# Nanobody substitutions at a charged face of SpaI

The binder covered a surface of Bacillus subtilis SpaI made of strands, a short helical stretch and loops, where arginines, lysines and glutamates lay beside hydrophobic side chains. All structures and binding effects described here were computed, and none was measured.

Target sequence: GSTMHFTDDNENDTSETMESLIDKGKLDQVVYDDQLYHLKEKVDEDKKGKVIGAIGQTFFVDGDGKRWSEEELKEPYISNNPDEIREKKPLRYGKVYSTNEDSDAKDEIIVEFNREYYRAVLIKNEKE

Starting nanobody: EVQLLESGGGLVQPGGSLRLSCAASGRTFSTYSRAWFRQAPGKERELVSEIFSSGYIMYADSVKGRFTISRDNSKNTLYLQMNSLKPEDTAVYYCNAEFRDGGIIDYYWGQGTLVTVSS

Computed backbone of the complex, before any changes:
Amino acid sequence: GSTMHFTDDNENDTSETMESLIDKGKLDQVVYDDQLYHLKEKVDEDKKGKVIGAIGQTFFVDGDGKRWSEEELKEPYISNNPDEIREKKPLRYGKVYSTNEDSDAKDEIIVEFNREYYRAVLIKNEKE
Amino acid sequence: EVQLLESGGGLVQPGGSLRLSCAASGRTFSTYSRAWFRQAPGKERELVSEIFSSGYIMYADSVKGRFTISRDNSKNTLYLQMNSLKPEDTAVYYCNAEFRDGGIIDYYWGQGTLVTVSS
Repeated sequence: GSTMHFTDDNENDTSETMESLIDKGKLDQVVYDDQLYHLKEKVDEDKKGKVIGAIGQTFFVDGDGKRWSEEELKEPYISNNPDEIREKKPLRYGKVYSTNEDSDAKDEIIVEFNREYYRAVLIKNEKE
Repeated sequence: EVQLLESGGGLVQPGGSLRLSCAASGRTFSTYSRAWFRQAPGKERELVSEIFSSGYIMYADSVKGRFTISRDNSKNTLYLQMNSLKPEDTAVYYCNAEFRDGGIIDYYWGQGTLVTVSS
């Protein structure tokens, strides 16, 4: 890469990806801005502040634990067996917001997941 | 101006049927995910059914086998066929369209159509 110099935010960066978290079944965690967050409780819409970014990906997981992308579900004729094709549950990640009370959004953010809003708390890399 | 307009709601007896339509104007939605949501008094809005841009279809467990989502891209219209209606299906039904390209780029909601299932 030609652009390797960043500020000192690498100390809390994660090599984890949304795909890997989902493959591991860690559906209560997300990656945003190269940092790992733990999804906590659902919150009302009035708890969100400004939009600060997006995860913006939709994944699907079937009953065998296999992950599918939306593009892998392109239909030539999937609907020919509409009731018993392996059900795939969507994991729809949307925008990311600051909290409405604090300008310090990095420790605690609001994540849109399956069209609901969740409080998410930064998972810190202890001592590293 | 882009608009989604629901129609087809009304009063129906338990066991009856209704067909909802969602006519879209102002742009085509063939590349969008299209969905029906509903909201009963005192409850949170819930997804009823979605047809993804790929054509993949999902239903909420509570409506499987009774409701059928479909689309007609040539008429820019989304449908919901609702059979074997129950009082629990009473709600305002909303049409939704969502475009995603690396994130949620664009989305629209209709204003809703009321479905009342009562004897």

Residues were numbered sequentially along each chain, not by an antibody scheme. Substitutions were always in the binder, and SpaI residues are marked as the target's. Each design was built on and compared with the reference, the best design up to that point, beginning with the starting nanobody.

## 1. Glu50Ala/Arg100Lys

In CDR2, Glu50 formed salt bridges with target Arg92 and Arg115, while Arg100 in CDR3 hydrogen-bonded to target Thr58. Glu50Ala/Arg100Lys underperformed in silico and could not be placed reliably. Removing an acid from between arginines was a plausible cause, although lysine may also have been a poor stand-in for Arg100.

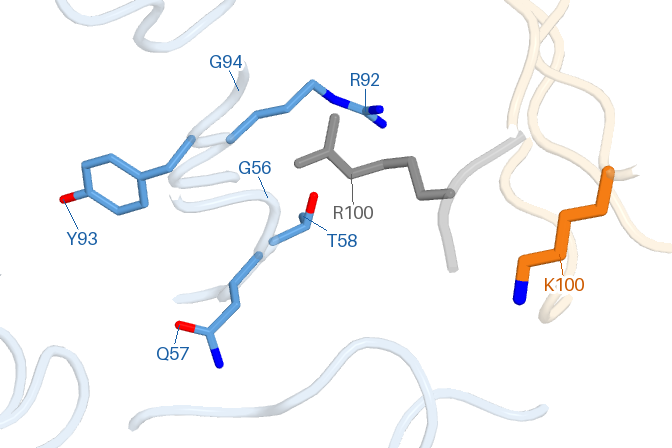
Arg100Lys overlaid on the earlier pose near target Thr58 and Arg92, with the old side chain gray, the new one orange and target residues blue. Only one of the repeated predictions is pictured each time, with dashes for its possible hydrogen bonds; a bond that most other predictions lack is treated as absent in the text.

## 2. Tyr56Met/Tyr107Pro

Tyr56 in CDR2 rested on target Phe60 and Leu73, and Tyr107 in CDR3 had no consistent contact. With Tyr56Met/Tyr107Pro, the nanobody was predicted to bind worse. Its pose was uncertain. Methionine may have covered the hydrophobic patch less well, or proline may have distorted CDR3.

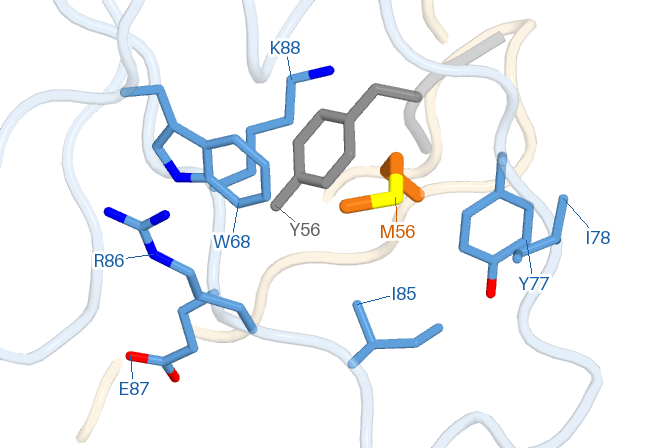
Tyr56Met, shown with target Trp68, Tyr77, Ile78 and Ile85 through Lys88.

## 3. Met58Leu/Ile105Phe

Met58 in CDR2 lay against target Pro90, whereas Ile105 in CDR3 made no lasting contact. Met58Leu/Ile105Phe was predicted to boost binding greatly and became the reference.

Leu58 reached target Glu87 as well as Pro90, and Phe105 settled on target Gly56, Gln57, Tyr93 and Gly94. Binder Tyr32 also gained packing and a hydrogen bond with target Glu70, and binder Glu98 packed against target Arg92. Glycines leave backbone exposed, which probably suited a flat ring, but neither substitution was tested alone.

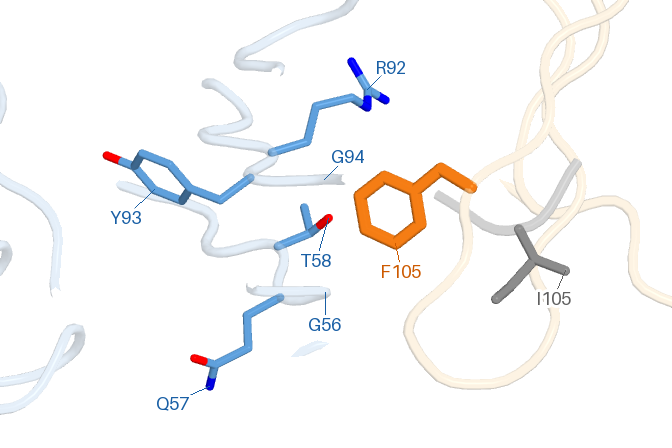
Ile105Phe near target Gly56, Gln57, Tyr93 and Gly94, with the old binder overlaid on the new pose.

## 4. Arg100Ser/Asp106Glu

This design altered CDR3 with Arg100Ser/Asp106Glu. Arg100 had hydrogen-bonded to target Thr58, close to the like charge of target Arg92, and Asp106 had formed a salt bridge with target Lys95. The pair was expected to hurt. Neither new residue held a contact, suggesting that serine was too short and that keeping the negative charge did not preserve the bridge's geometry.

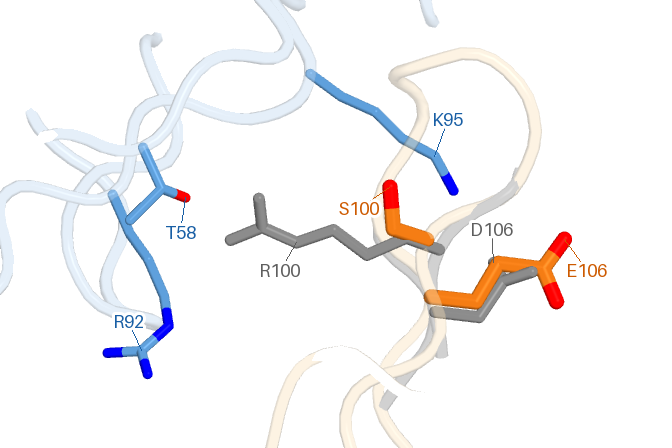
Arg100Ser/Asp106Glu with target Thr58, Arg92 and Lys95.

## 5. Phe99Tyr/Arg100Ser

Phe99Tyr/Arg100Ser changed Arg100, the partner of target Thr58, and a CDR3 neighbor with no regular contact. Predicted binding was much worse. Neither new side chain engaged SpaI, and binder Phe105 lost its packing on target Gln57. The added hydroxyl may have disturbed the loop, compounding the lost hydrogen bond.

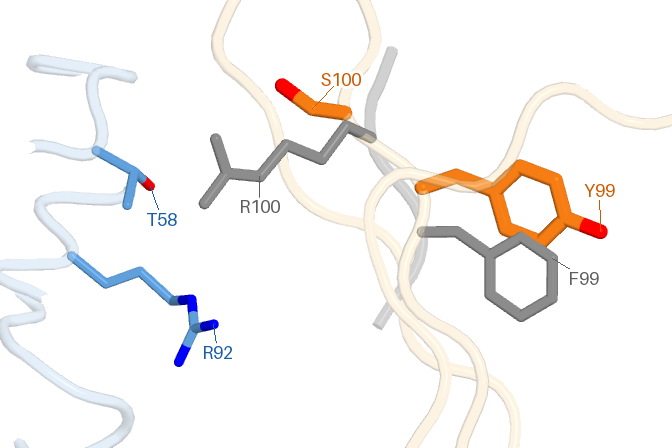
Phe99Tyr/Arg100Ser with target Thr58 and Arg92.

## 6. Asp101Ala/Gly102Pro

Neither CDR3 residue replaced in Asp101Ala/Gly102Pro had a stable contact with SpaI. The design underperformed badly in silico. It adopted a different pose, with Ala101 grazing target Leu91 and Phe113, and Pro102 against target Phe113 and Tyr118. Replacing flexible glycine with proline may have reshaped the loop.

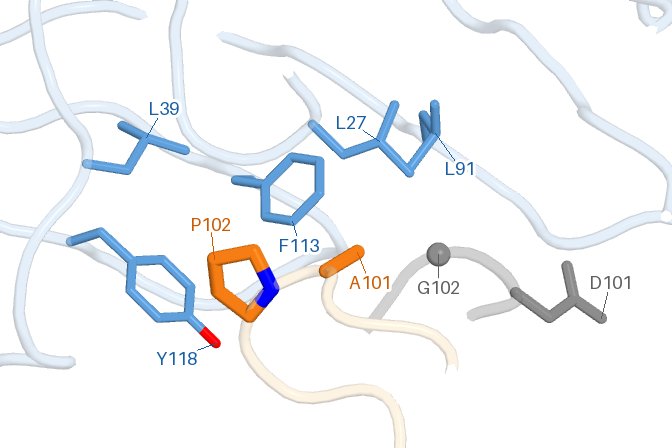
Asp101Ala/Gly102Pro near target Leu91, Phe113 and Tyr118, with the old binder overlaid on the new pose.

## 7. Ser54Phe/Asp101Ala

Ser54 in CDR2 touched target Lys74, and Asp101 had no steady partner. Ser54Phe/Asp101Ala outperformed the reference in silico and replaced it.

Phe54 spread across target Phe60, Glu70, Leu73 and Lys74. Ala101 remained unengaged, while binder Ile104 gained packing on target Lys95. The ring's cover of hydrophobic surface was the likeliest benefit, although alanine may have contributed indirectly. Its presence here also pointed toward proline as the problem in design 6.

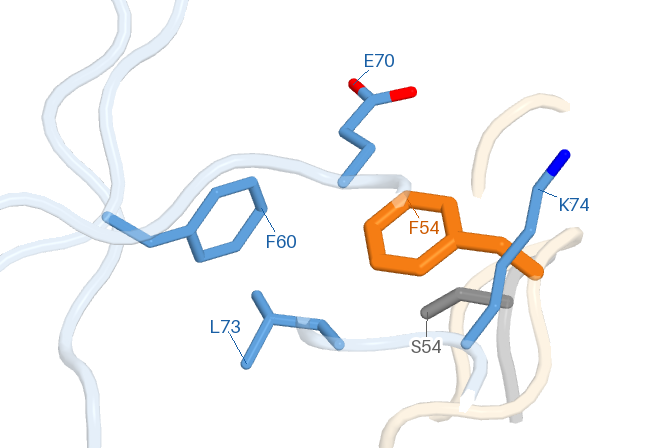
Ser54Phe with target Phe60, Glu70, Leu73 and Lys74.

## 8. Tyr56Ala/Phe105Arg

Tyr56 packed against target Phe60, Leu73 and Lys88, hydrogen-bonding to the backbone of the last. Phe105 covered target Gly56, Arg92, Tyr93 and Gly94. Tyr56Ala/Phe105Arg was predicted to diminish binding sharply, and no dependable pose emerged. Losing the rings probably cost packing, and the new arginine may have been repelled by target Arg92.

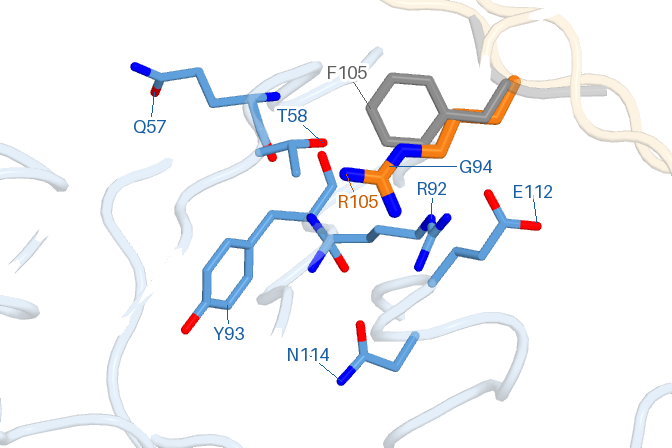
Phe105Arg overlaid on the earlier pose near target Arg92, Tyr93 and Gly94.

## 9. Glu50Ile/Ile104Met

Glu50Ile/Ile104Met replaced the acid bridging target Arg92 and Arg115, and the CDR3 residue resting on target Lys95. It was expected to hurt considerably. The binding mode was unresolved, but isoleucine could not have balanced the arginines' charge, making it the stronger suspect.

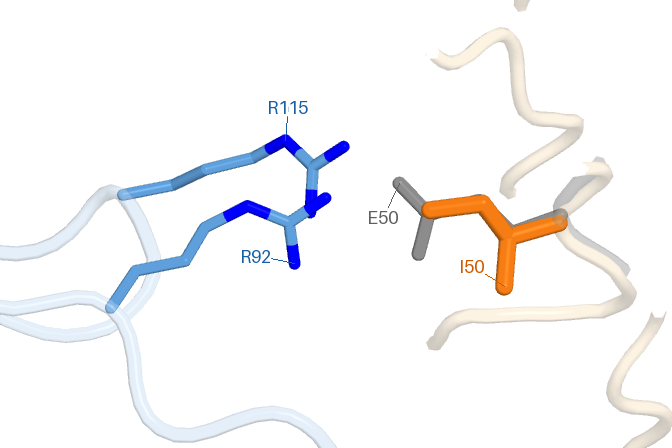
Glu50Ile overlaid on the earlier pose beside target Arg92 and Arg115.

## 10. Arg100Thr/Gly103Asn

Arg100 hydrogen-bonded to target Thr58, and Gly103 in CDR3 brushed target Ala54 and Gly56. Arg100Thr/Gly103Asn was predicted to bind far worse. Neither replacement kept a contact. Binder Tyr32 traded packing on target Glu70 for target Thr58, and target Arg92 lost a hydrogen bond from binder Ser33 and packing from binder Glu98. An altered CDR3 shape may have loosened its surroundings.

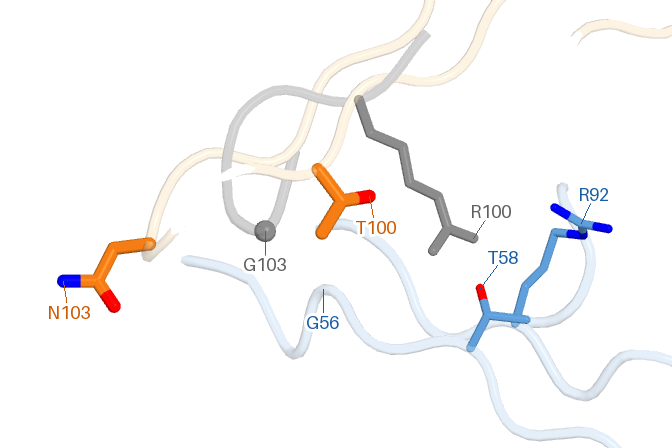
Arg100Thr/Gly103Asn with target Gly56, Thr58 and Arg92.

## 11. Tyr32Met/Phe105Met

Tyr32 in CDR1 packed against and hydrogen-bonded to target Glu70, while Phe105 lay on target Gly56 and Arg92 through Gly94. Tyr32Met/Phe105Met underperformed by a wide margin in silico. Met32 had no firm contact, Met105 kept all but target Gly56, and binder Glu98 stopped packing on target Arg92. Methionine apparently replaced neither the hydroxyl nor the breadth of a ring.

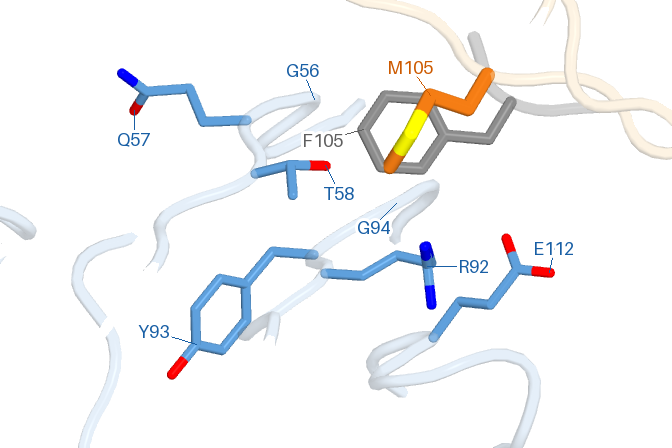
Phe105Met with target Gly56, Arg92, Tyr93 and Gly94.

## 12. Leu58Met/Asn96Gln

Leu58 sat against target Glu87 and Pro90, and Asn96 in CDR3 hydrogen-bonded to target Arg115. For Leu58Met/Asn96Gln, predicted binding fell steeply.

The pose shifted: Met58 kept only target Pro90, and Gln96 scarcely reached target Arg115. Binder Arg100 gained contacts with target Gln57, Arg92 and the Tyr93 backbone, but binder Tyr32 left target Glu70 and binder Ser33 lost its bond to target Arg92. The longer side chains may have upset a close fit.

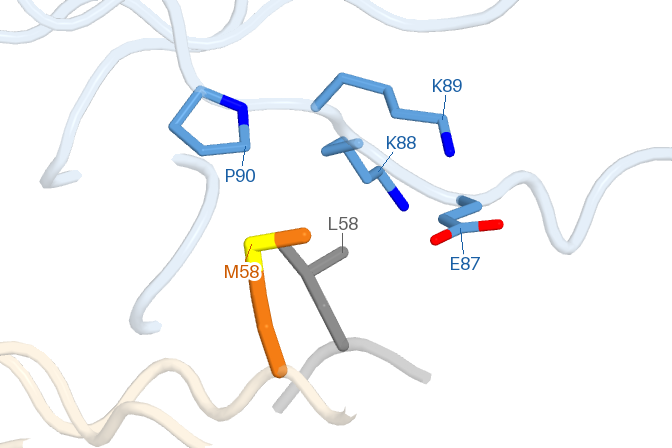
Leu58Met with target Glu87 through Pro90.

## 13. Tyr32Asn/Ile104Gln

Tyr32Asn/Ile104Gln changed the residues lying against target Glu70 and Lys95, respectively. The pair was expected to hurt severely. Gln104 packed on target Ala54 and Lys95, but Asn32 was seemingly too short to reach a partner. Binder Ser33 and Arg100 also lost their hydrogen bonds to target Arg92 and Thr58.

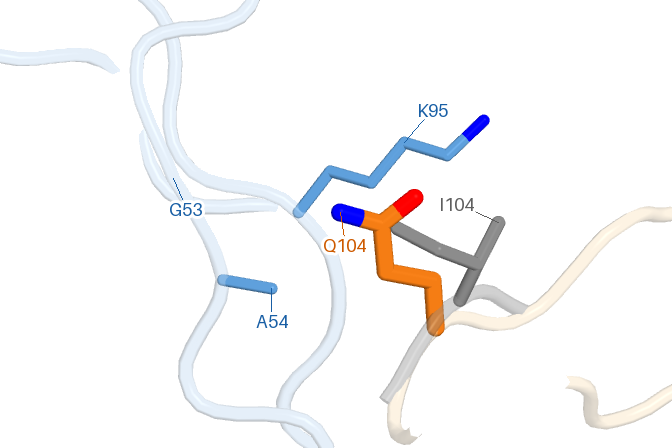
Ile104Gln with target Gly53, Ala54 and Lys95.

## 14. Tyr32Met/Phe52Trp

Tyr32 bonded to target Glu70, and Phe52 in CDR2 nestled against target Phe60, Pro90 and Arg92. Tyr32Met/Phe52Trp was predicted to bind much worse. In a shifted pose, Trp52 added target Thr58 to its contacts, while Met32 only skimmed target Glu70. The lost hydrogen bond, tryptophan's bulk or both could have been responsible.

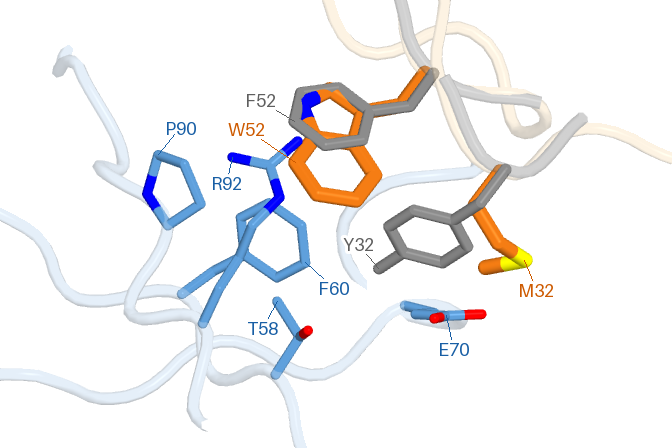
Tyr32Met/Phe52Trp with target Thr58, Phe60, Glu70, Pro90 and Arg92.

## 15. Glu50Ser/Leu58Met

Glu50 paired with target Arg92 and Arg115, and Leu58 touched target Glu87 and Pro90. Glu50Ser/Leu58Met heavily underperformed in silico, with no trustworthy pose. Like alanine and isoleucine, serine lacked the charge that position 50 seemed to need, though the return to methionine may have added to the loss.

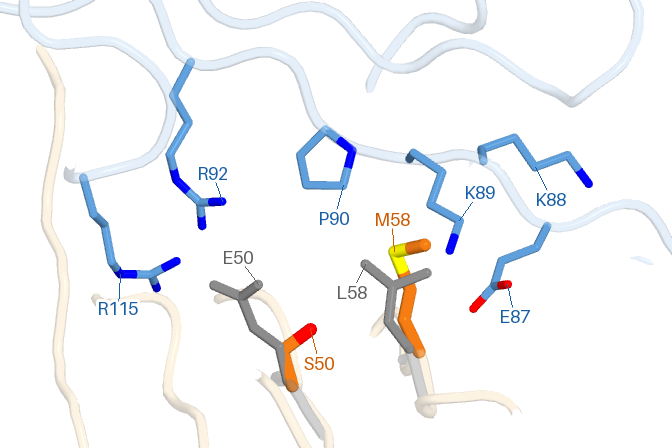
Glu50Ser/Leu58Met overlaid on the earlier pose near target Glu87, Pro90, Arg92 and Arg115.

## 16. Glu98Val/Tyr107Asn

In CDR3, Glu98 packed against and formed a salt bridge with target Arg92, and Tyr107 now leaned on target Arg115. Glu98Val/Tyr107Asn was predicted to diminish binding greatly. The complex could not be modelled with confidence, perhaps because one arginine lost a countercharge and the other its aromatic cover.

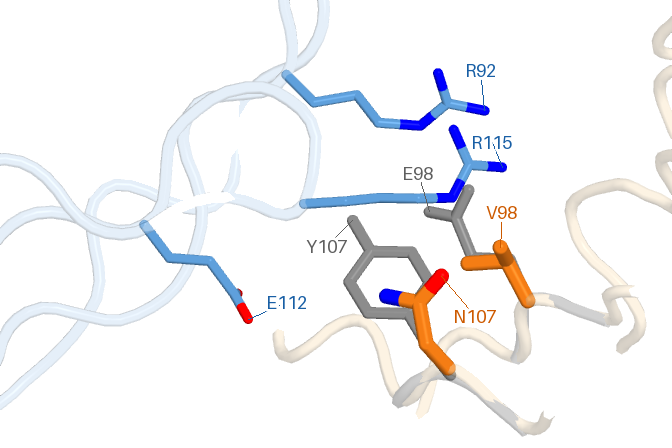
Glu98Val/Tyr107Asn overlaid on the earlier pose near target Arg92, Glu112 and Arg115.

## 17. Phe105Thr/Tyr107Arg

Phe105Thr/Tyr107Arg replaced the rings on the target's Gly56/Gly94 patch and on target Arg115. The design was expected to hurt substantially, and its placement was unclear. Threonine was probably too small for the patch, while arginine would have brought positive charge toward target Arg115.

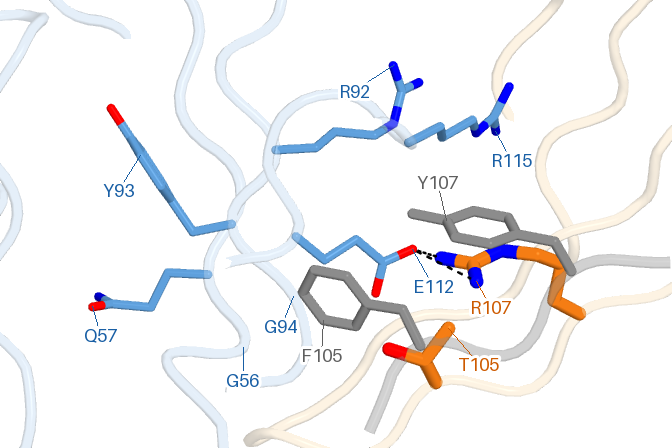
Phe105Thr/Tyr107Arg overlaid on the earlier pose near target Gly56, Arg92, Gly94 and Arg115.

## What the predictions favored on SpaI

Design 7, carrying Ser54Phe/Met58Leu/Asp101Ala/Ile105Phe, was the best overall. It had a confidently modelled interface and was predicted to bind far better than the starting nanobody.

Final nanobody: EVQLLESGGGLVQPGGSLRLSCAASGRTFSTYSRAWFRQAPGKERELVSEIFSFGYILYADSVKGRFTISRDNSKNTLYLQMNSLKPEDTAVYYCNAEFRAGGIFDYYWGQGTLVTVSS

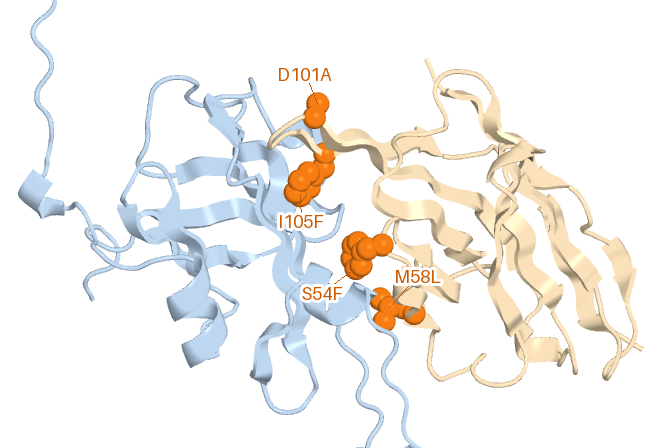
The final complex, with the target pale blue, the binder pale orange and side chains that differ from the start as orange spheres.

Substitutions always came in pairs, so preferences at single positions were inferred. The predictions favored acids at binder positions 50 and 98 facing the target's Arg92/Arg115 pair, supported by binder Ser33, Asn96 and Tyr107. They also favored binder rings around this charged center: Phe52, Phe54 and Tyr56 around target Phe60, Phe105 over the target's glycines, and Tyr32 with its hydroxyl at target Glu70. Binder Leu58 suited target Pro90, Arg100 reached target Thr58, and Asp106 paired with target Lys95.

The binder framework, never varied, added Phe37 and Trp109 against target Arg115, and salt bridges from Glu44 and Lys64 to target Lys42 and Glu87.

The predictions argued against neutralizing the central acids, replacing contacting rings with smaller or flexible side chains, shortening Arg100, introducing arginine at binder positions 105 or 107, and replacing the CDR3 glycines.